Biochemist: The target is the endoribonuclease AbiQ, from Bacilli.

Target sequence: MSSFFYKEILRMTLRFFTVTDEYIAYLRKFESKVHYQYENNASTYVGVVLKKNDFNYFIPLSSYKKGNPEKDKAMKKRSRIVTRLFEIGNINNPLGYLLHHNMIPVPDSELIPLPLDLKKPKHKMMQKQLIYMKSISEKIENKSEVVYRKAAHEKDGYYLKFSCDFKLLEAKATLYSKKSTFQ

Starting minibinder sequence: MKKGKKITPKDVENVIEAAEDLKKDKPNESKELIKELADIIKRQKGKKQRKLIKELEKIGSSDIVEAVKKALQ

A model of the two together, with the target as the first chain:
């Protein structure tokens, strides 16, 4: 399979999802860096951003907060593990952040598609986010690969400090589907 | 519907590789994975159980293989 073919498929498949409360709670028992999820307040995820060992990875999307400039400043400093999103043609209008270090492997059974309804203002904003993400999809994939490799294989101190334990989560994801849980 | 899927040799490989990766820095998590894998293998019947044990023996380091086999007893 040529790299051109793979890149085209990945760009076409970037979509929004939420993840079931049950699976998030399960993963959080083993890794506190998995984003917390209150009942009826599911985090938005973007994927697929990385494929490893039969696992598909999804990145949590963190919102931009106009009233909290310190968040954007911190995210700018963490460019190795964060991708900042902008409105196309307006680098002064940040739209949110992809947190590669918090990406998680999610089995298909635990994904909930999040279709956009452009009558909703929040979803109009999400469409702008999606347009930008698709314009840089190769960069998103490459950074996801670097974060995974640096944390999981090289055990680099910076990446290890901030990233989920990807190998542990992969094993737990494997076991989740085989244990006949309360699902 | 039940969420459980049938375990495969690839699943054994995935869990064993994680247990190997973790045994130095997170030994309790590694031991937990070993116990969980053994429990699942125990529930398999005859031919399938033997196939999974053969995969374990093929890919695992001697200490991990012995740990899983001990947990199977």
């Amino acid at each position: 399979m040529s790299s051109f073919f793979y890149k085209e498929i990945l760009r076409m498949t970037l979509r929004f999802f939420t993840v079931t409360d049950e699976y998030i709670a399960y993963l959080r028992k083993f890794e506190s860096k998995v984003h917390y999820q209150y009942e009826n307040n599911a985090s938005t995820y973007v994927g697929v951003v990385l494929k490893k060992n039969d696992f598909n990875y999804f990145i949590p999307l963190s919102s931009y907060k106009k009233g909290n400039p310190e968040k954007d400043k911190a995210m700018k400093k963490r460019s190795r593990i964060v991708t900042r999103l902008f409105e196309i043609g307006n680098i002064n209008n940040p739209l949110g952040y992809l947190l590669h270090h918090n990406m998680i492997p999610v089995p298909d059974s635990e994904l909930i598609p999040l279709p956009l309804d452009l009558k909703k203002p929040k979803h109009k904003m999400m469409q702008k986010q999606l347009i930008y993400m698709k314009s840089i999809s190769e960069k998103i994939e490459n950074k996801s690969e670097v974060v995974y490799r640096k944390a999981a294989h090289e055990k680099d101190g910076y990446y290890l400090k901030f990233s989920c334990d990807f190998k542990l989560l992969e094993a737990k994801a494997t076991l989740y589907s085989k244990k006949s849980t309360f699902q | 519907m039940k969420k459980g899927k049938k375990i495969t040799p690839k699943d054994v490989e995935n869990v064993i590789e994680a247990a190997e990766d973790l045994k130095k820095d997170k030994p309790n998590e590694s031991k937990e994975l070993i116990k969980e894998l053994a429990d699942i293998i125990k529930r398999q019947k005859g031919k399938k159980q033997r196939k999974l044990i053969k995969e374990l023996e093929k890919i695992g380091s001697s200490d991990i293989v012995e740990a899983v086999k001990k947990a199977l007893q």

Structural biologist: The complexes are computer models, and the binding outcomes are predicted from them rather than measured.

Biochemist: The first round is N14V, in the binder's helix 1, where the asparagine rests against the target's F55. What happens?

Structural biologist: Predicted affinity increases, and this becomes the template, the design that further mutations build on. V14 sits against the target's N53 and E170, while the binder's V15 gains contact with A171. A compact nonpolar side chain probably fits this patch better than an amide.

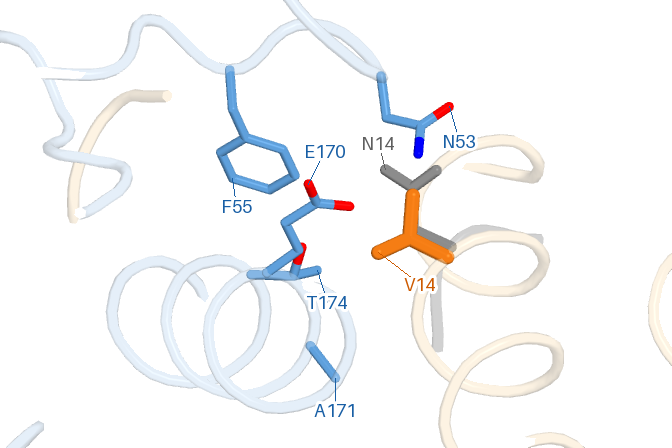
N14V near the target's N53, F55 and E170, with the old side chain gray, the new one orange and target residues blue. Only one of the repeated predictions is pictured each time, with dashes for its possible hydrogen bonds; a bond that most other predictions lack is treated as absent in the text.

Biochemist: Next is D21Y, also in helix 1. The aspartate forms a salt bridge with the target's K155, touches K167 and lies near D165.

Structural biologist: It ranks better, so the template now carries N14V and D21Y. The tyrosine lies against the target's A152, K155 and K167 and hydrogen-bonds to the backbone of A151, while its own backbone bonds to K155. The binder's D25 takes over the salt bridge to K155, though V15 loses its contact with A171. Both the broader contact and relief of repulsion from D165 may contribute.

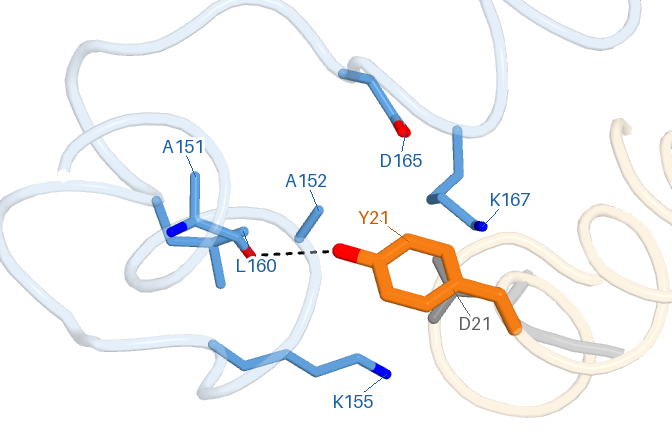
D21Y among the target's A151, A152, K155, D165 and K167.

Biochemist: What about K5S, in the binder's opening loop? The lysine touches the target's K178 and shares a backbone-to-backbone hydrogen bond with S177.

Structural biologist: Computed binding is about level, and the template stays. Serine keeps the backbone bond, which needs no particular side chain, and hydrogen-bonds to K178.

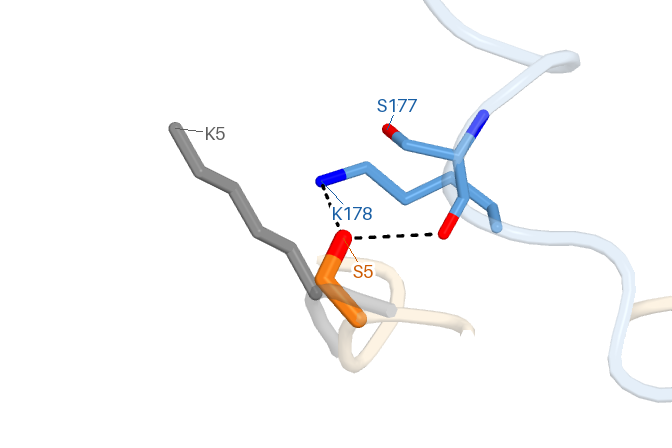
K5S beside the target's S177 and K178.

Biochemist: I7V shortens a loop residue that only grazes the target's K178. Does that matter?

Structural biologist: The ranking hardly moves, so I7 stays. Valine has no lasting target contact, but there seems little to lose.

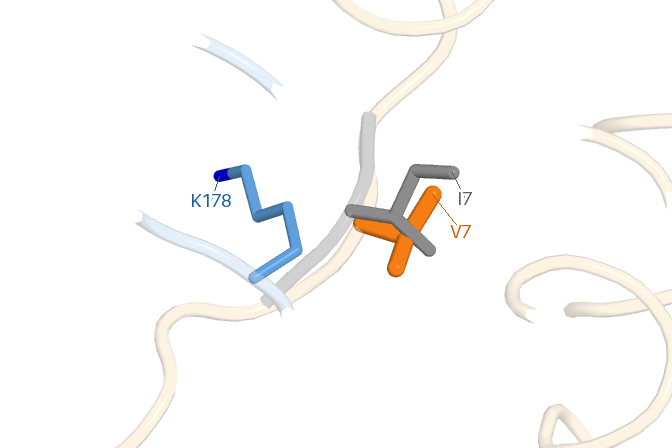
I7V with the target's K178.

Biochemist: And G4A? This loop glycine brushes the target's S177, S180 and T181.

Structural biologist: Predicted affinity is much the same, and the mutation is not kept. Alanine settles against the target's K178 and K179, so added contact alone need not bring a gain.

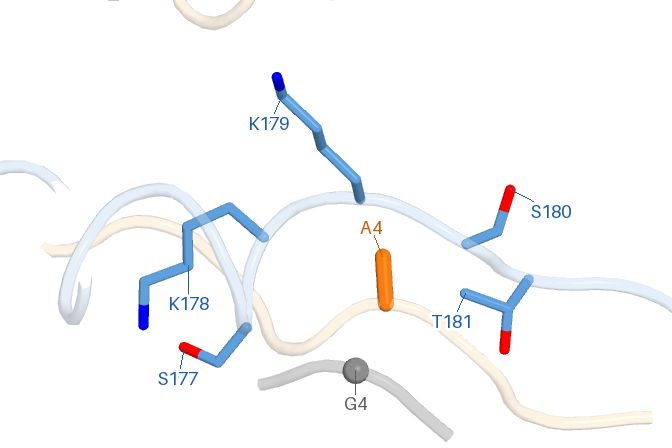
G4A alongside the target's S177 through T181.

Biochemist: Y21Q replaces the tyrosine that engages the target's A151, A152, K155 and K167. How does glutamine do?

Structural biologist: It ranks far worse, and Y21 remains. Glutamine hydrogen-bonds to K155 and touches K167, but the A151 and A152 contacts disappear, as does the salt bridge from the binder's D25. New contacts from the binder's K3 to the target's E22 and Y176 do not compensate. The tyrosine's ring and reach probably both matter.

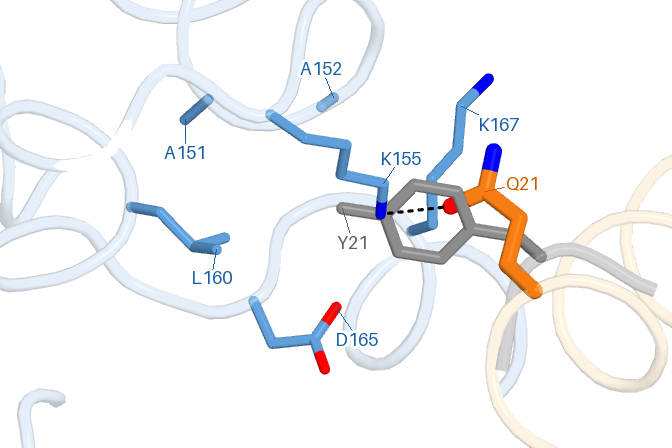
Y21Q among the target's A151, A152, K155 and K167.

Biochemist: Back in the loop, K6T changes a lysine with only glancing contact to the target's K178.

Structural biologist: There is no appreciable change in rank, and the template holds. Threonine's contact is just as faint, suggesting a peripheral position.

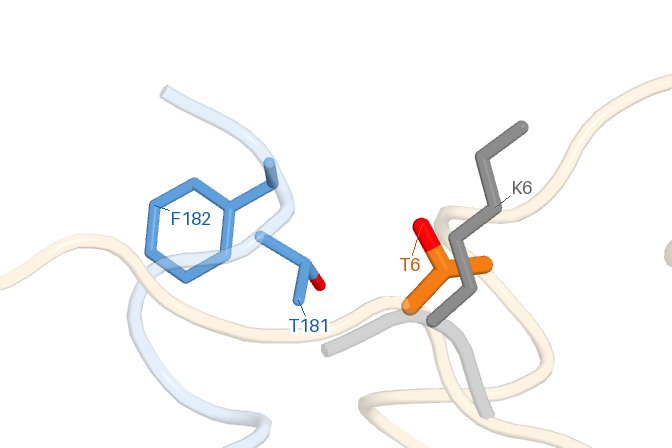
K6T with the target's T181 and F182.

Biochemist: What does L22A do? This helix 1 leucine leans on the target's L168.

Structural biologist: It is predicted to weaken binding, so leucine stays. Alanine makes no consistent target contact. In the binder, L33 now meets L168, and E29 comes near the target's similarly charged D165. Losing the hydrophobic pairing of L22 with L168 is the likely cost.

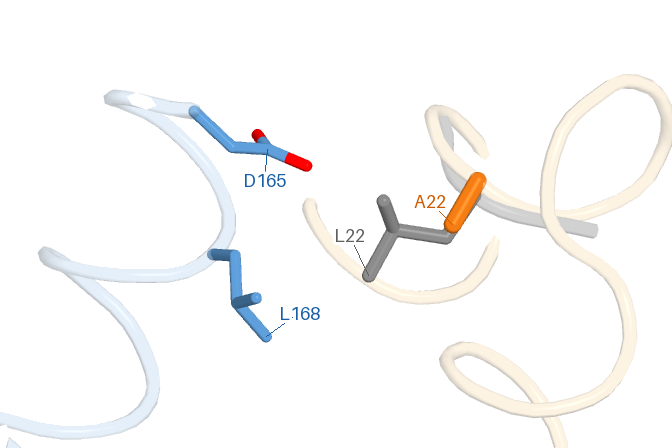
L22A opposite the target's D165 and L168.

Biochemist: In helix 2, I40W puts tryptophan where isoleucine just reaches the target's L175 and K178.

Structural biologist: Computed binding goes down, and I40 is retained. Tryptophan makes fuller contact with both residues, so the contacts do not explain the loss. Its bulk may be hard to accommodate.

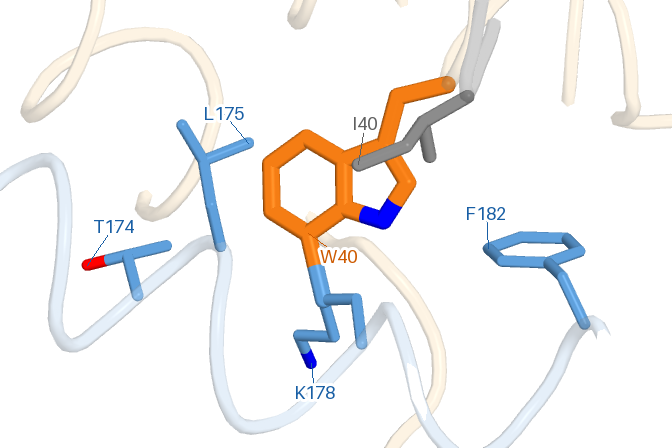
I40W near the target's L175 and K178.

Biochemist: How about D25A, in helix 1? The aspartate has that salt bridge to the target's K155.

Structural biologist: The variant ranks far worse and is dropped. It cannot be placed reliably on the target, so its contacts are unknown. The charge pair may help anchor this end of the helix.

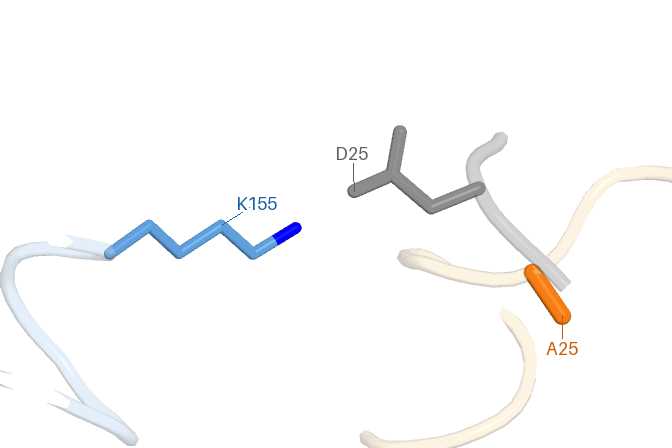
D25A near the target's K155, with the variant laid onto the template's pose.

Biochemist: K5Q returns to the loop lysine that touches the target's K178 and bonds to the backbone of S177.

Structural biologist: It roughly ties with the template, which is kept. Glutamine only skims those residues and the backbone bond is gone, so even that bond appears dispensable.

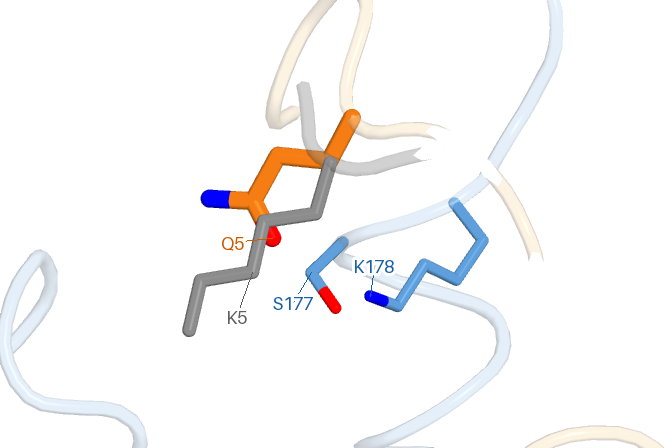
K5Q beside the target's S177 and K178.

Biochemist: And K3A, at a loop lysine in faint contact with the target's S180?

Structural biologist: Predicted affinity is essentially unchanged, and K3 stays. Alanine makes no regular contact, and the original one probably contributes little.

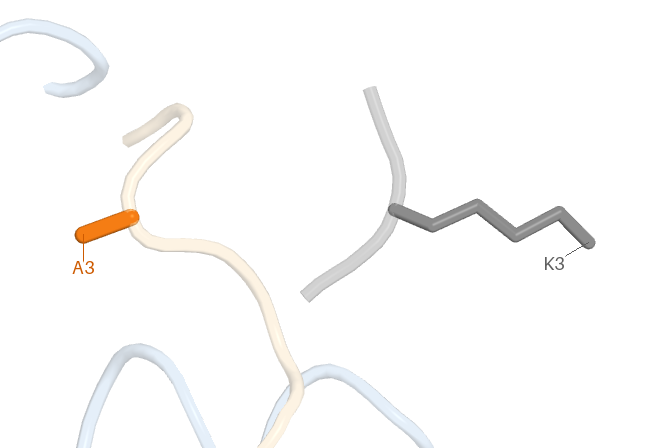
K3A with the old binder laid onto the new pose and no target residue close enough to draw.

Biochemist: This round is N28M, in helix 2, where the asparagine has no persistent target contact.

Structural biologist: It ranks about the same and is not adopted. Methionine finds no partner either, so the position seems to lie outside the interface.

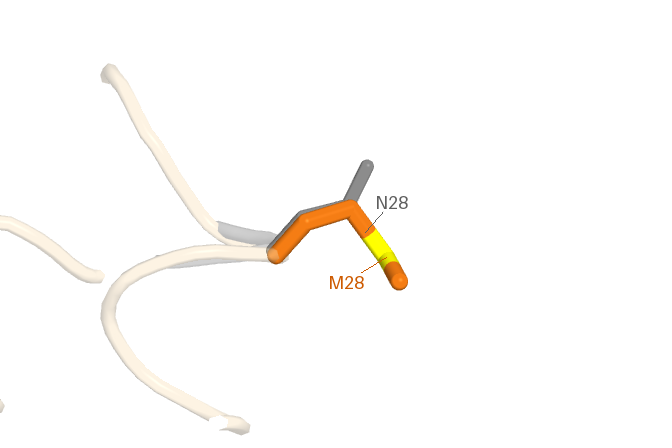
N28M, with no target residue near enough to show.

Biochemist: D11S changes a helix 1 aspartate that touches the target's T174 and forms a salt bridge with K178. What follows?

Structural biologist: Computed binding holds roughly steady, leaving the template as it is. Serine merely brushes T174. The binder's V14 shifts from the target's F55 to N53, and V15 regains A171. Either this salt bridge matters little or those adjustments offset its loss.

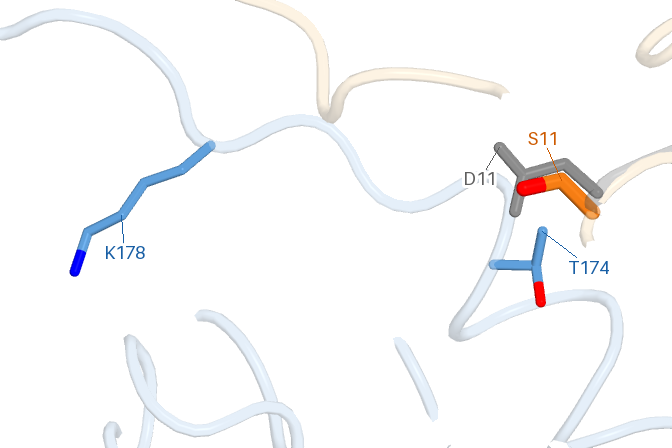
D11S facing the target's T174 and K178.

Biochemist: What of K26Y, in the loop after helix 1? The lysine pairs with the target's D165.

Structural biologist: It is expected to be a much weaker binder, so K26 stays. Tyrosine only grazes the target's L160 and D165. A neutral ring cannot replace the salt bridge, which likely explains the drop.

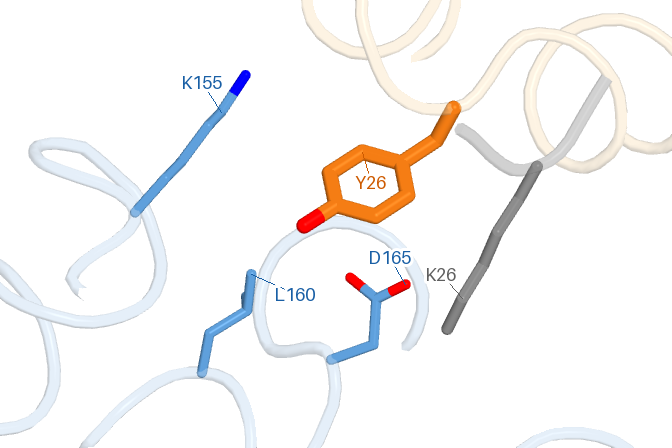
K26Y near the target's K155, L160 and D165.

Biochemist: L22V puts another hydrophobic residue in place of the leucine that meets the target's L168.

Structural biologist: Predicted affinity decreases, and the template keeps leucine. Valine scarcely reaches D165 and L168. The target's K155 loses both its bond to the Y21 backbone and its salt bridge to D25, although the binder's E29 gains one with K172. Together with alanine, this suggests that leucine's length matters.

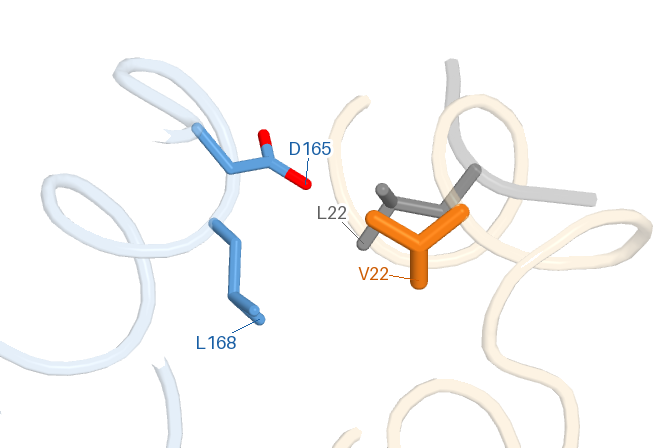
L22V opposite the target's D165 and L168.

Biochemist: And V14S? In the current template, the valine lies against the target's F55 and E170.

Structural biologist: That ranks worse, so V14 remains. Serine holds no stable contact. The binder's Y21 also switches its hydrogen bond from the target's A151 to A152 and loses its backbone bond to K155. With both asparagine and serine trailing valine, the site appears to prefer a nonpolar group.

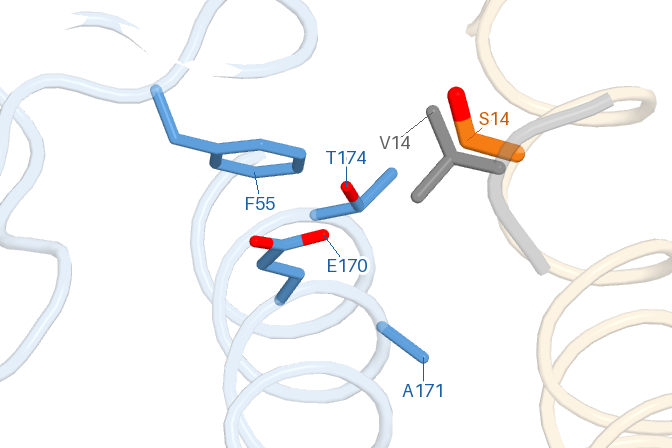
V14S near the target's F55 and E170.

Biochemist: L33A changes the helix 2 leucine resting on the target's A171 and K172. How does it fare?

Structural biologist: Computed binding goes down, and the mutation is set aside. Alanine loses both contacts and only skims the target's L175, probably leaving the interface underfilled.

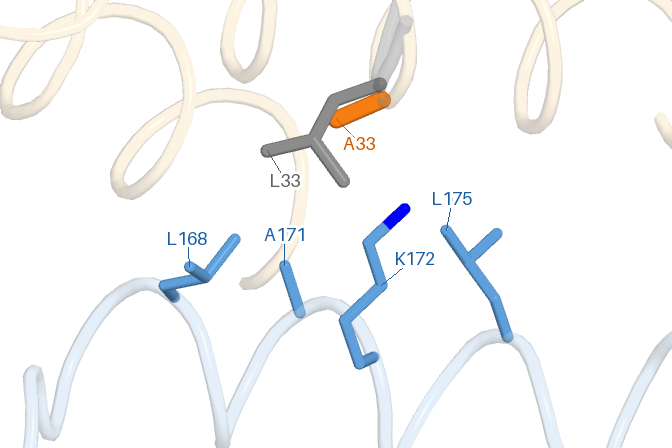
L33A facing the target's A171, K172 and L175.

Biochemist: Which design comes out best overall?

Structural biologist: The one carrying N14V and D21Y. It ranks far better than the start, and its interface is predicted with confidence.

Final sequence: MKKGKKITPKDVEVVIEAAEYLKKDKPNESKELIKELADIIKRQKGKKQRKLIKELEKIGSSDIVEAVKKALQ

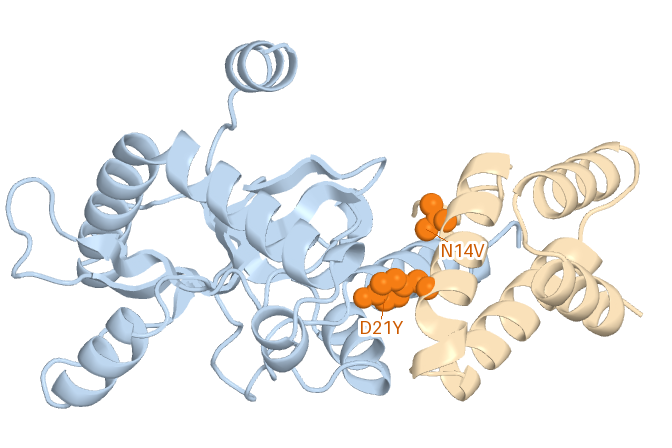
The whole final complex, with the target pale blue, the binder pale orange and the side chains from N14V and D21Y as orange spheres.

Biochemist: So what does this target want from a binder?

Structural biologist: The predictions favor two helices presenting a hydrophobic center bordered by matching charges. On the binder, that means a compact nonpolar valine at 14 against the target's F55 and E170, a full-length leucine at 22 against L168, and another at 33 against A171 and K172. Position 21 favors tyrosine, which can lie along the target's A152, K155 and K167 while hydrogen-bonding to the backbone of A151. Nearby, the models favor an acidic side chain at 25 for the target's K155 and a basic one at 26 for D165. The binder's E32 and E36 also pair with the target's K172, and E36 with K179, but no mutation tests their importance.

The predictions argue against shortening either leucine, putting a small polar residue at 14, using aspartate or glutamine at 21, removing the charge at 25 or 26, or placing tryptophan at 40. The mutations tried in the binder's opening loop and at 11 and 28 make little difference to predicted binding.